L-fucose mutarotase is an enzyme that interconverts the alpha and beta forms of fucose. The site considered here is the face of one helix, together with neighboring loops and strands, and the binder is a 94-residue minibinder.

Target sequence: MLKGIPTRIGSDLLKALADMGHGDLIIIADDFYPPITKTPGGVSIQAKGNTAAEMIEDILKLMPLDVDYCEHPVEYMVPDQDAGVSMDRPKVWDDAVEAVVRNGYAPKIVGEIERTKFYEKAGKAYVTVCTSERQPYGCFILQKGVL

Starting binder sequence: QSLEEKARRLRRLFRAVASYVGNPEGLERVAERNIEQLAQGADQLEQILFAYFLAEYRGDAQAEEQARQATRQFLEQNLSEDDAQELYDLMFNQ

Predicted complex (target, then binder):
Amino acid sequence: MLKGIPTRIGSDLLKALADMGHGDLIIIADDFYPPITKTPGGVSIQAKGNTAAEMIEDILKLMPLDVDYCEHPVEYMVPDQDAGVSMDRPKVWDDAVEAVVRNGYAPKIVGEIERTKFYEKAGKAYVTVCTSERQPYGCFILQKGVL
Amino acid sequence: QSLEEKARRLRRLFRAVASYVGNPEGLERVAERNIEQLAQGADQLEQILFAYFLAEYRGDAQAEEQARQATRQFLEQNLSEDDAQELYDLMFNQ
Repeated sequence: MLKGIPTRIGSDLLKALADMGHGDLIIIADDFYPPITKTPGGVSIQAKGNTAAEMIEDILKLMPLDVDYCEHPVEYMVPDQDAGVSMDRPKVWDDAVEAVVRNGYAPKIVGEIERTKFYEKAGKAYVTVCTSERQPYGCFILQKGVL
Repeated sequence: QSLEEKARRLRRLFRAVASYVGNPEGLERVAERNIEQLAQGADQLEQILFAYFLAEYRGDAQAEEQARQATRQFLEQNLSEDDAQELYDLMFNQ
């Protein structure tokens, strides 16, 4: 164990976070997400045993968000508007907003992205973190900023 | 958890609040002047401010007003009358 590194951050994830550049994307994926299909050329990292919000909170202790160049450097997946989905707001979205706020960011930097557009954007991601998140639509895109 | 750690938690929360207000420097100054008193109740204040952030984020005006009133009550219970009013105004009336 290294001092100052959250215990949820394994060596593979630590390397990925260090290698990411300004504007690069990291996906925080629920337990159902197919990382190889959605990001064929990207890196997939297993973080089973953790929720999405737990991983977000610990990643943001190390990785800055792109608040200077991006309106929503954190985005959560929502159903496509034309899919006819009606559902209660999943708690995982609020848990993620709390993780963002605990890291000193305003809630307004968190935005929504429809499922189809999520997958399109995810095709450009540097890394996908595969969590054990079981709540529906518990998938997120984070954009790395600068210190 | 030490009082120093609680104060660091609150400083991060007040930085997030500062992004919403018309006088962010004034807000951070008054919060810092009172940080030790605020940190005594850090868990309670954190819960109240999370309720405020989530209500604002959801567009829930009733929940937002309830969280603002809970904030006022917390500040009045923990700070001088003048500092409680000043901090409340910097947070919500700018």

The target's helix presents D94, V97, E98, V101 and R102, then leads into a loop of G104, Y105 and A106, followed by P107 and K108. Nearby lie its Y76, R89 and V110. The binder's first helix follows the loop with R12, A16 and Y20, while its second faces the target helix with F50, F53, L54, Y57 and R58. All structures and outcomes described here are computed, not measured.

The first trial makes L27V in the binder's second helix, and predicted binding is essentially unchanged. Neither side chain keeps steady contact with the target, so the starting design remains the running best.

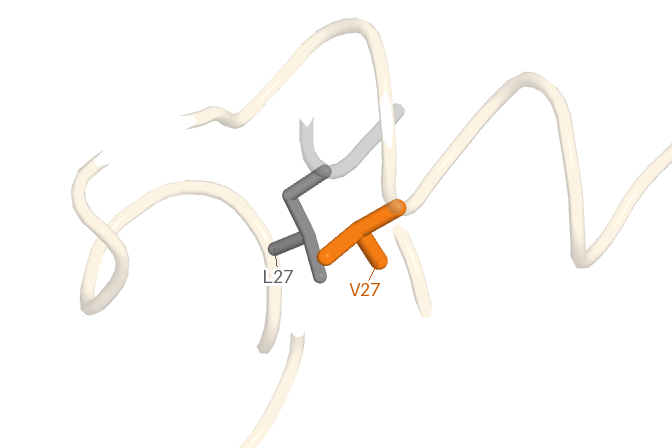
L27V, with no target residue close enough to draw; close-ups show the old side chain in gray, the new in orange and target residues in blue. Throughout, dashed lines are the polar contacts of just the one model drawn; the text goes by what most predictions agree on, which may be fewer bonds.

Trial 2 pairs L13V with A16R in the first helix, and is predicted to diminish binding. Originally L13 grazes target V101 and A16 rests against target G104, but the variant cannot be placed with confidence. Arginine may be too large for the space beside the loop, although the two substitutions cannot be judged separately.

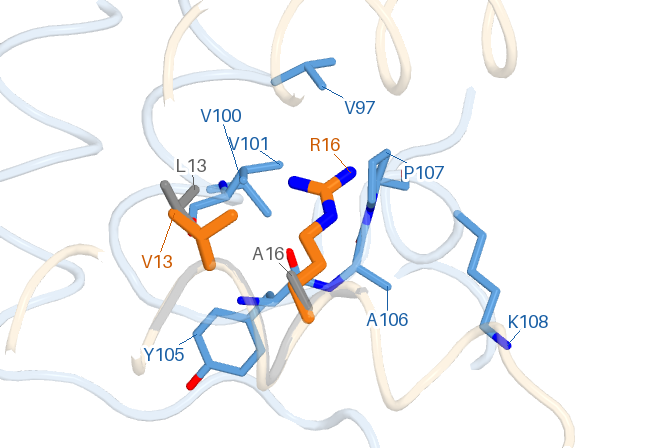
L13V and A16R laid onto the earlier pose, near target V101, Y105, A106 and P107.

In trial 3, Y57K scores below the running best. The tyrosine hydrogen-bonds to target Y76 and lies against V97 and P107, whereas lysine yields no reliable binding arrangement. A flexible, charged chain is probably a poor replacement for a ring on this largely nonpolar patch.

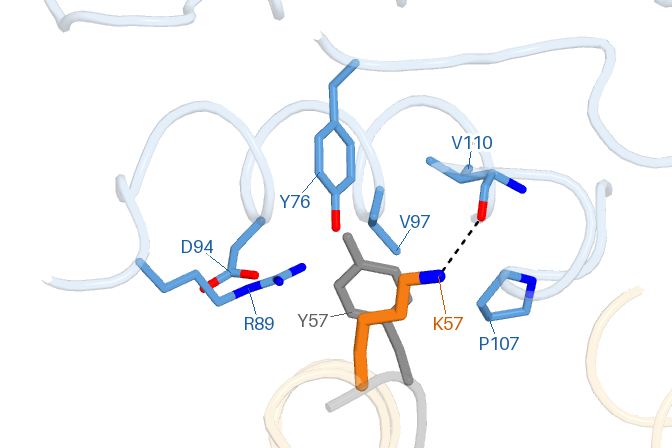
Y57K among target Y76, R89, V97 and P107.

Trial 4 makes Y57F, which scores level with the running best and is not kept. The hydrogen bond disappears, but the ring contacts target Y76, R89, V97, P107 and V110, and binder Y20 reaches target K108. Taken with the lysine result, this suggests that the ring matters more than its hydroxyl.

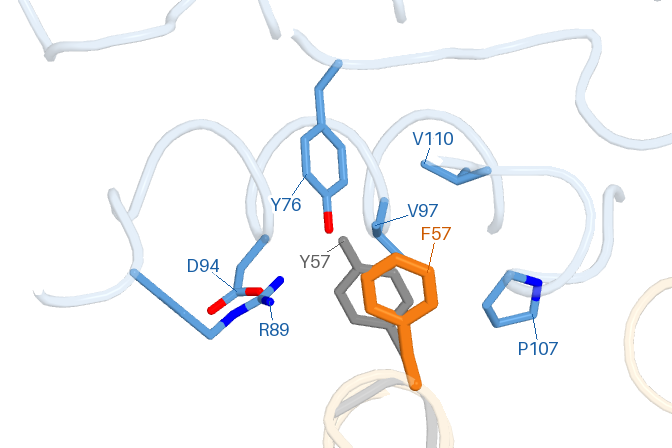
Y57F among target Y76, R89, V97, P107 and V110.

R12D, in trial 5, is expected neither to help nor to hurt. Arginine donates a hydrogen bond to the backbone of target R102, while the shorter aspartate only brushes V101, R102 and G104. That bond appears dispensable here, and the running best stands.

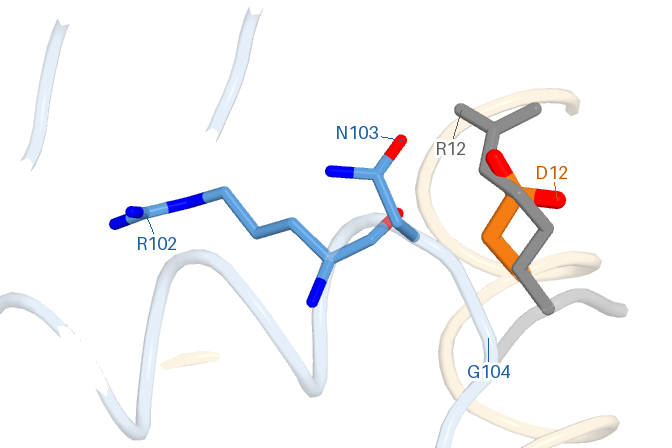
R12D beside target R102, N103 and G104.

Trial 6 combines R15T and A16L, leaving predicted affinity about the same. Position 15 gives up a faint contact with target G104, and position 16 moves from G104 to Y105 and A106. Binder R12 loses its hydrogen bond, and Y20 its contact with target P107. Gains and losses may cancel, and neither substitution is retained.

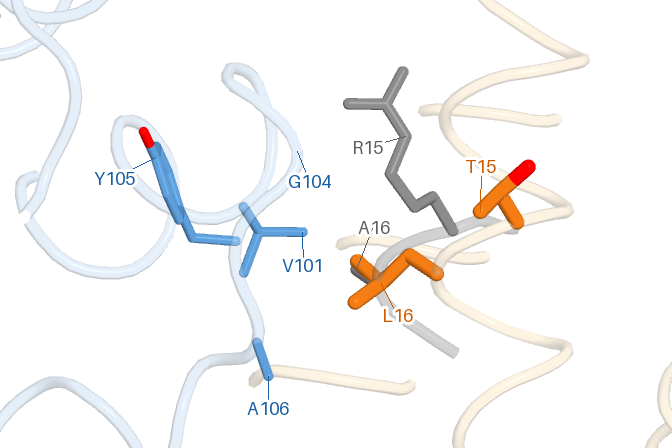
R15T and A16L near target G104, Y105 and A106.

In trial 7, Y20Q is predicted to boost binding greatly. Tyrosine lies against target A106 and P107, while glutamine hardly reaches A106, and the binder shifts. Its R12 and A16 now meet target Y105, and its L13 meets G104. The R12 hydrogen bond is lost, as are the contacts of binder F50 with target E98 and binder L54 with target D94. Removing the bulky ring plausibly lets the first helix settle along the loop. This variant becomes the running best.

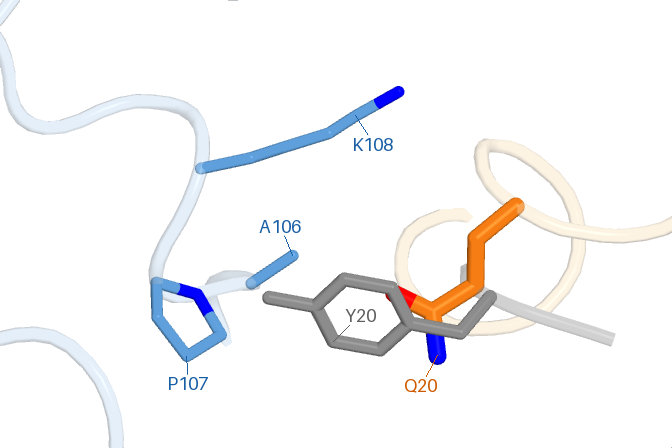
Y20Q beside target A106, P107 and K108.

Trial 8 introduces R12L and is expected to reduce affinity. Arginine lies along target G104 and Y105, whereas leucine meets R102 and G104 as the binder moves again. Binder E46 gains a salt bridge to target R102, but binder S19 loses a backbone hydrogen bond to target K108, and L13 and A16 each give up a loop contact. Those losses may outweigh the gains, and arginine stays.

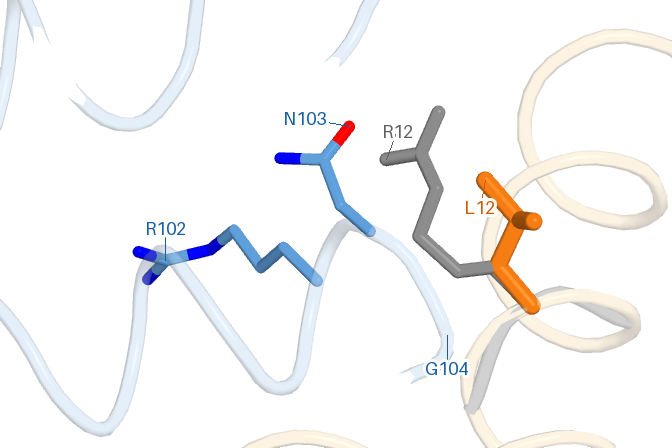
R12L near target R102, N103 and G104, with the old binder laid onto the new pose.

F50I, in trial 9, is predicted to bind better. Phenylalanine contacts target V101 and R102, while isoleucine contacts E98 and V101. The binder repositions, trading several loop contacts for others: R12 regains its hydrogen bond to the target R102 backbone, L13 rests on target V101, and A16 returns to G104. A compact branched side chain may fit the target helix more closely. F50I joins Y20Q in the running best.

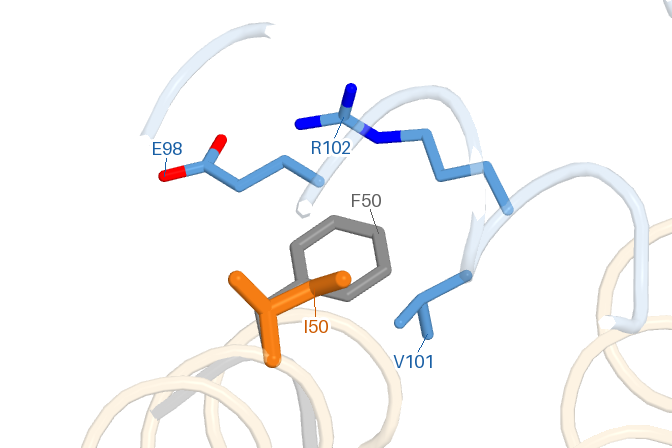
F50I against target E98, V101 and R102, with the old binder laid onto the new pose.

Trial 10 combines L13P with F53Y and scores far below the running best. Proline only skims target V101, and tyrosine keeps the phenylalanine's contacts with V101 and P107. Binder I50 slips off target V101, and R12 loses its hydrogen bond. Proline can distort a helix and a hydroxyl can be costly on a nonpolar surface, but this pair cannot distinguish the two effects.

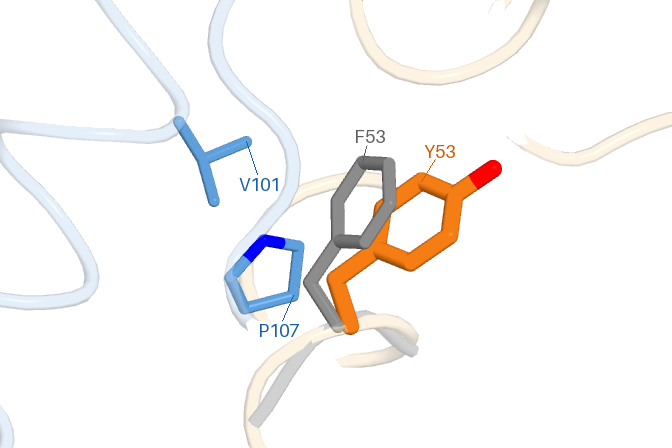
F53Y beside target V101 and P107.

In trial 11, F14L makes little difference to predicted binding. Neither residue has lasting contact with the target. Binder Y57 picks up target R89 while binder R12 loses its hydrogen bond, and the substitution is left behind.

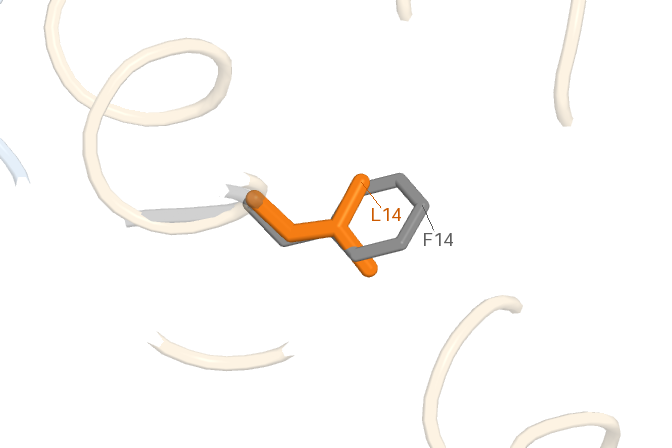
F14L, with no target residue near enough to be shown.

Trial 12 makes S19E and F53P, which together are expected to hurt binding severely. Glutamate contacts target A106 and forms a backbone hydrogen bond to K108, where serine had only light contact. Proline retains target P107 but loses V101. Binder I50 also leaves V101, and binder Y57 loses its bond to target Y76. Replacing a central ring with a helix breaker is the likelier cause, though it is not isolated.

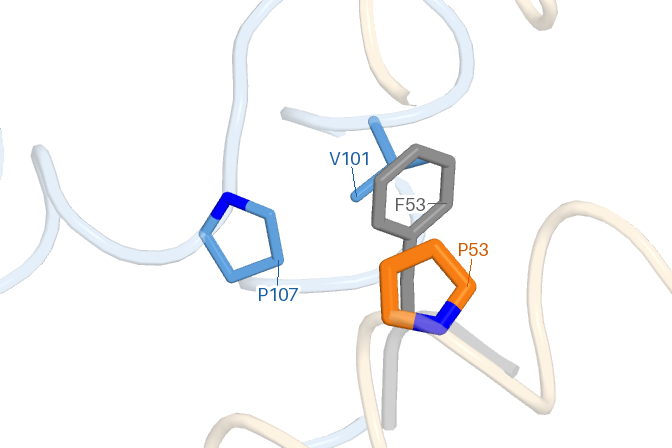
F53P beside target V101 and P107.

S19L, in trial 13, is predicted to bind worse. Serine lightly touches target A106 and K108, while leucine lies against Y105 and A106, and binder A16 loses Y105. The larger residue may simply displace a useful neighboring contact.

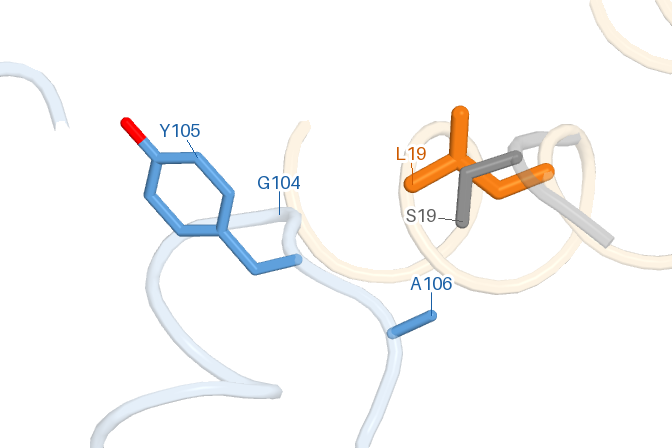
S19L near target G104, Y105 and A106.

Trial 14 makes L13F and is predicted to diminish binding. The ring keeps leucine's contact with target V101 and adds R102, and binder S19 gains a backbone hydrogen bond to target K108. However, binder I50 loses V101, suggesting that the extra bulk crowds out its neighbor.

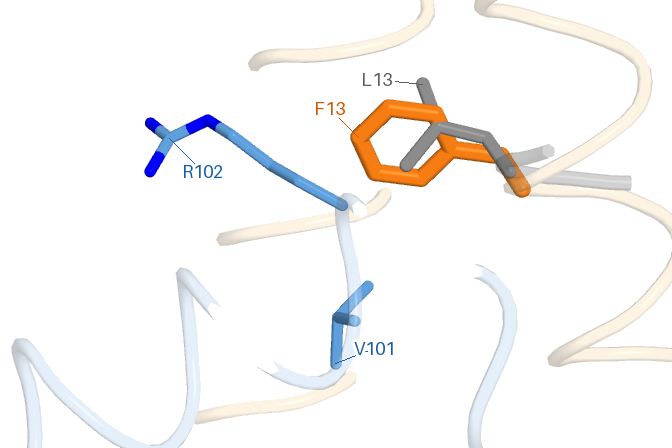
L13F against target V101 and R102.

In trial 15, R12L and Y57H together are expected to enhance affinity. Leucine exchanges arginine's hydrogen bond for packing along target R102, N103 and G104. Histidine preserves tyrosine's contacts with target V97, P107 and V110 and hydrogen-bonds to both Y76 and R89. Binder R58 also meets target R89, and binder S19 gains the backbone bond to target K108. R12L alone scored lower in trial 8, which makes histidine an attractive explanation, but that design lacked F50I and sat differently, so the credit cannot be divided. Both substitutions enter the running best.

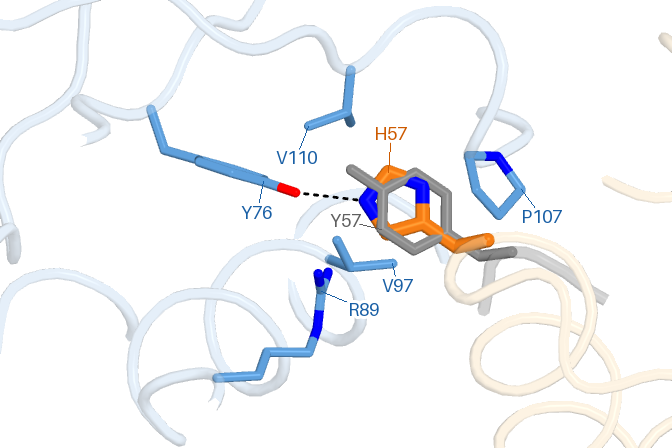
Y57H among target Y76, R89, V97, P107 and V110.

Trial 16 makes F53Y alone, and it scores far below the running best. Phenylalanine spans target V101 and P107, but tyrosine holds only P107. Binder L13 also loses V101, and the E46 salt bridge to target R102 and the S19 bond to target K108 both disappear. The hydroxyl seems not to fit this nonpolar spot, which could also account for much of the loss in trial 10.

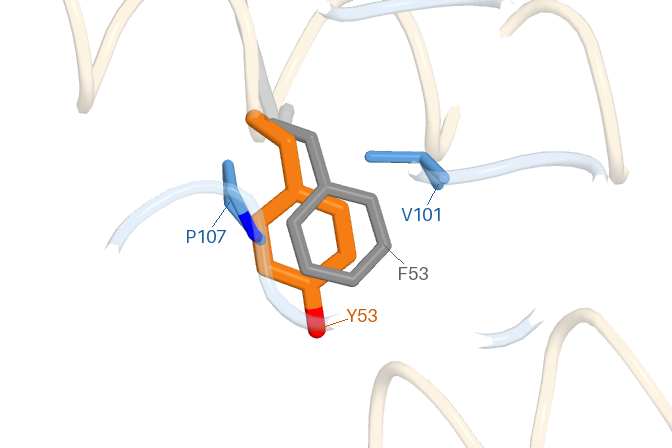
F53Y next to target V101 and P107.

The best design overall is that of trial 15, carrying R12L, Y20Q, F50I and Y57H. It has a confidently modelled interface and is predicted to bind far better than the starting design.

Final binder sequence: QSLEEKARRLRLLFRAVASQVGNPEGLERVAERNIEQLAQGADQLEQILIAYFLAEHRGDAQAEEQARQATRQFLEQNLSEDDAQELYDLMFNQ

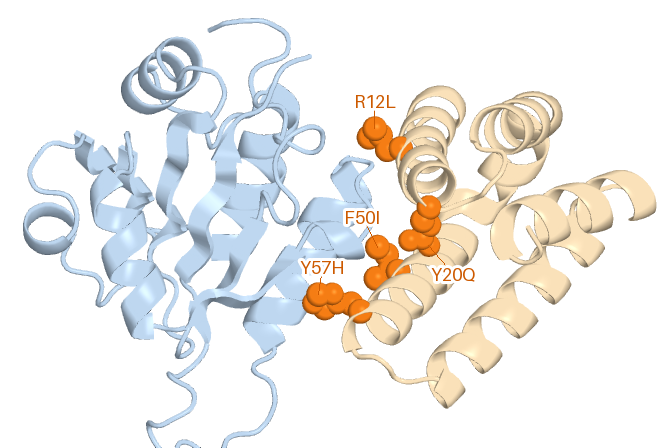
The whole final complex, with the target in pale blue, the binder in pale orange and the side chains that differ from the start as orange spheres.

For this target, the predictions favor a closely fitted nonpolar center over its V97, V101 and P107, supplied by binder L13, I50, F53 and L54. Position 53 does best as phenylalanine, and position 50 prefers isoleucine to phenylalanine. Position 57 favors a ring, with histidine able to hydrogen-bond to target Y76 and R89. At the edges, binder E46 and R58 form salt bridges with target R102 and D94, although neither was varied.

Along the target's loop, the predictions favor modest side chains: serine at binder position 19 and glutamine in place of tyrosine at 20, with alanine sufficient at 16. The preference at 12 appears to depend on the rest of the design. They argue against tyrosine at 53, lysine at 57, added bulk at 13 or 19 and, less directly, proline in either helix.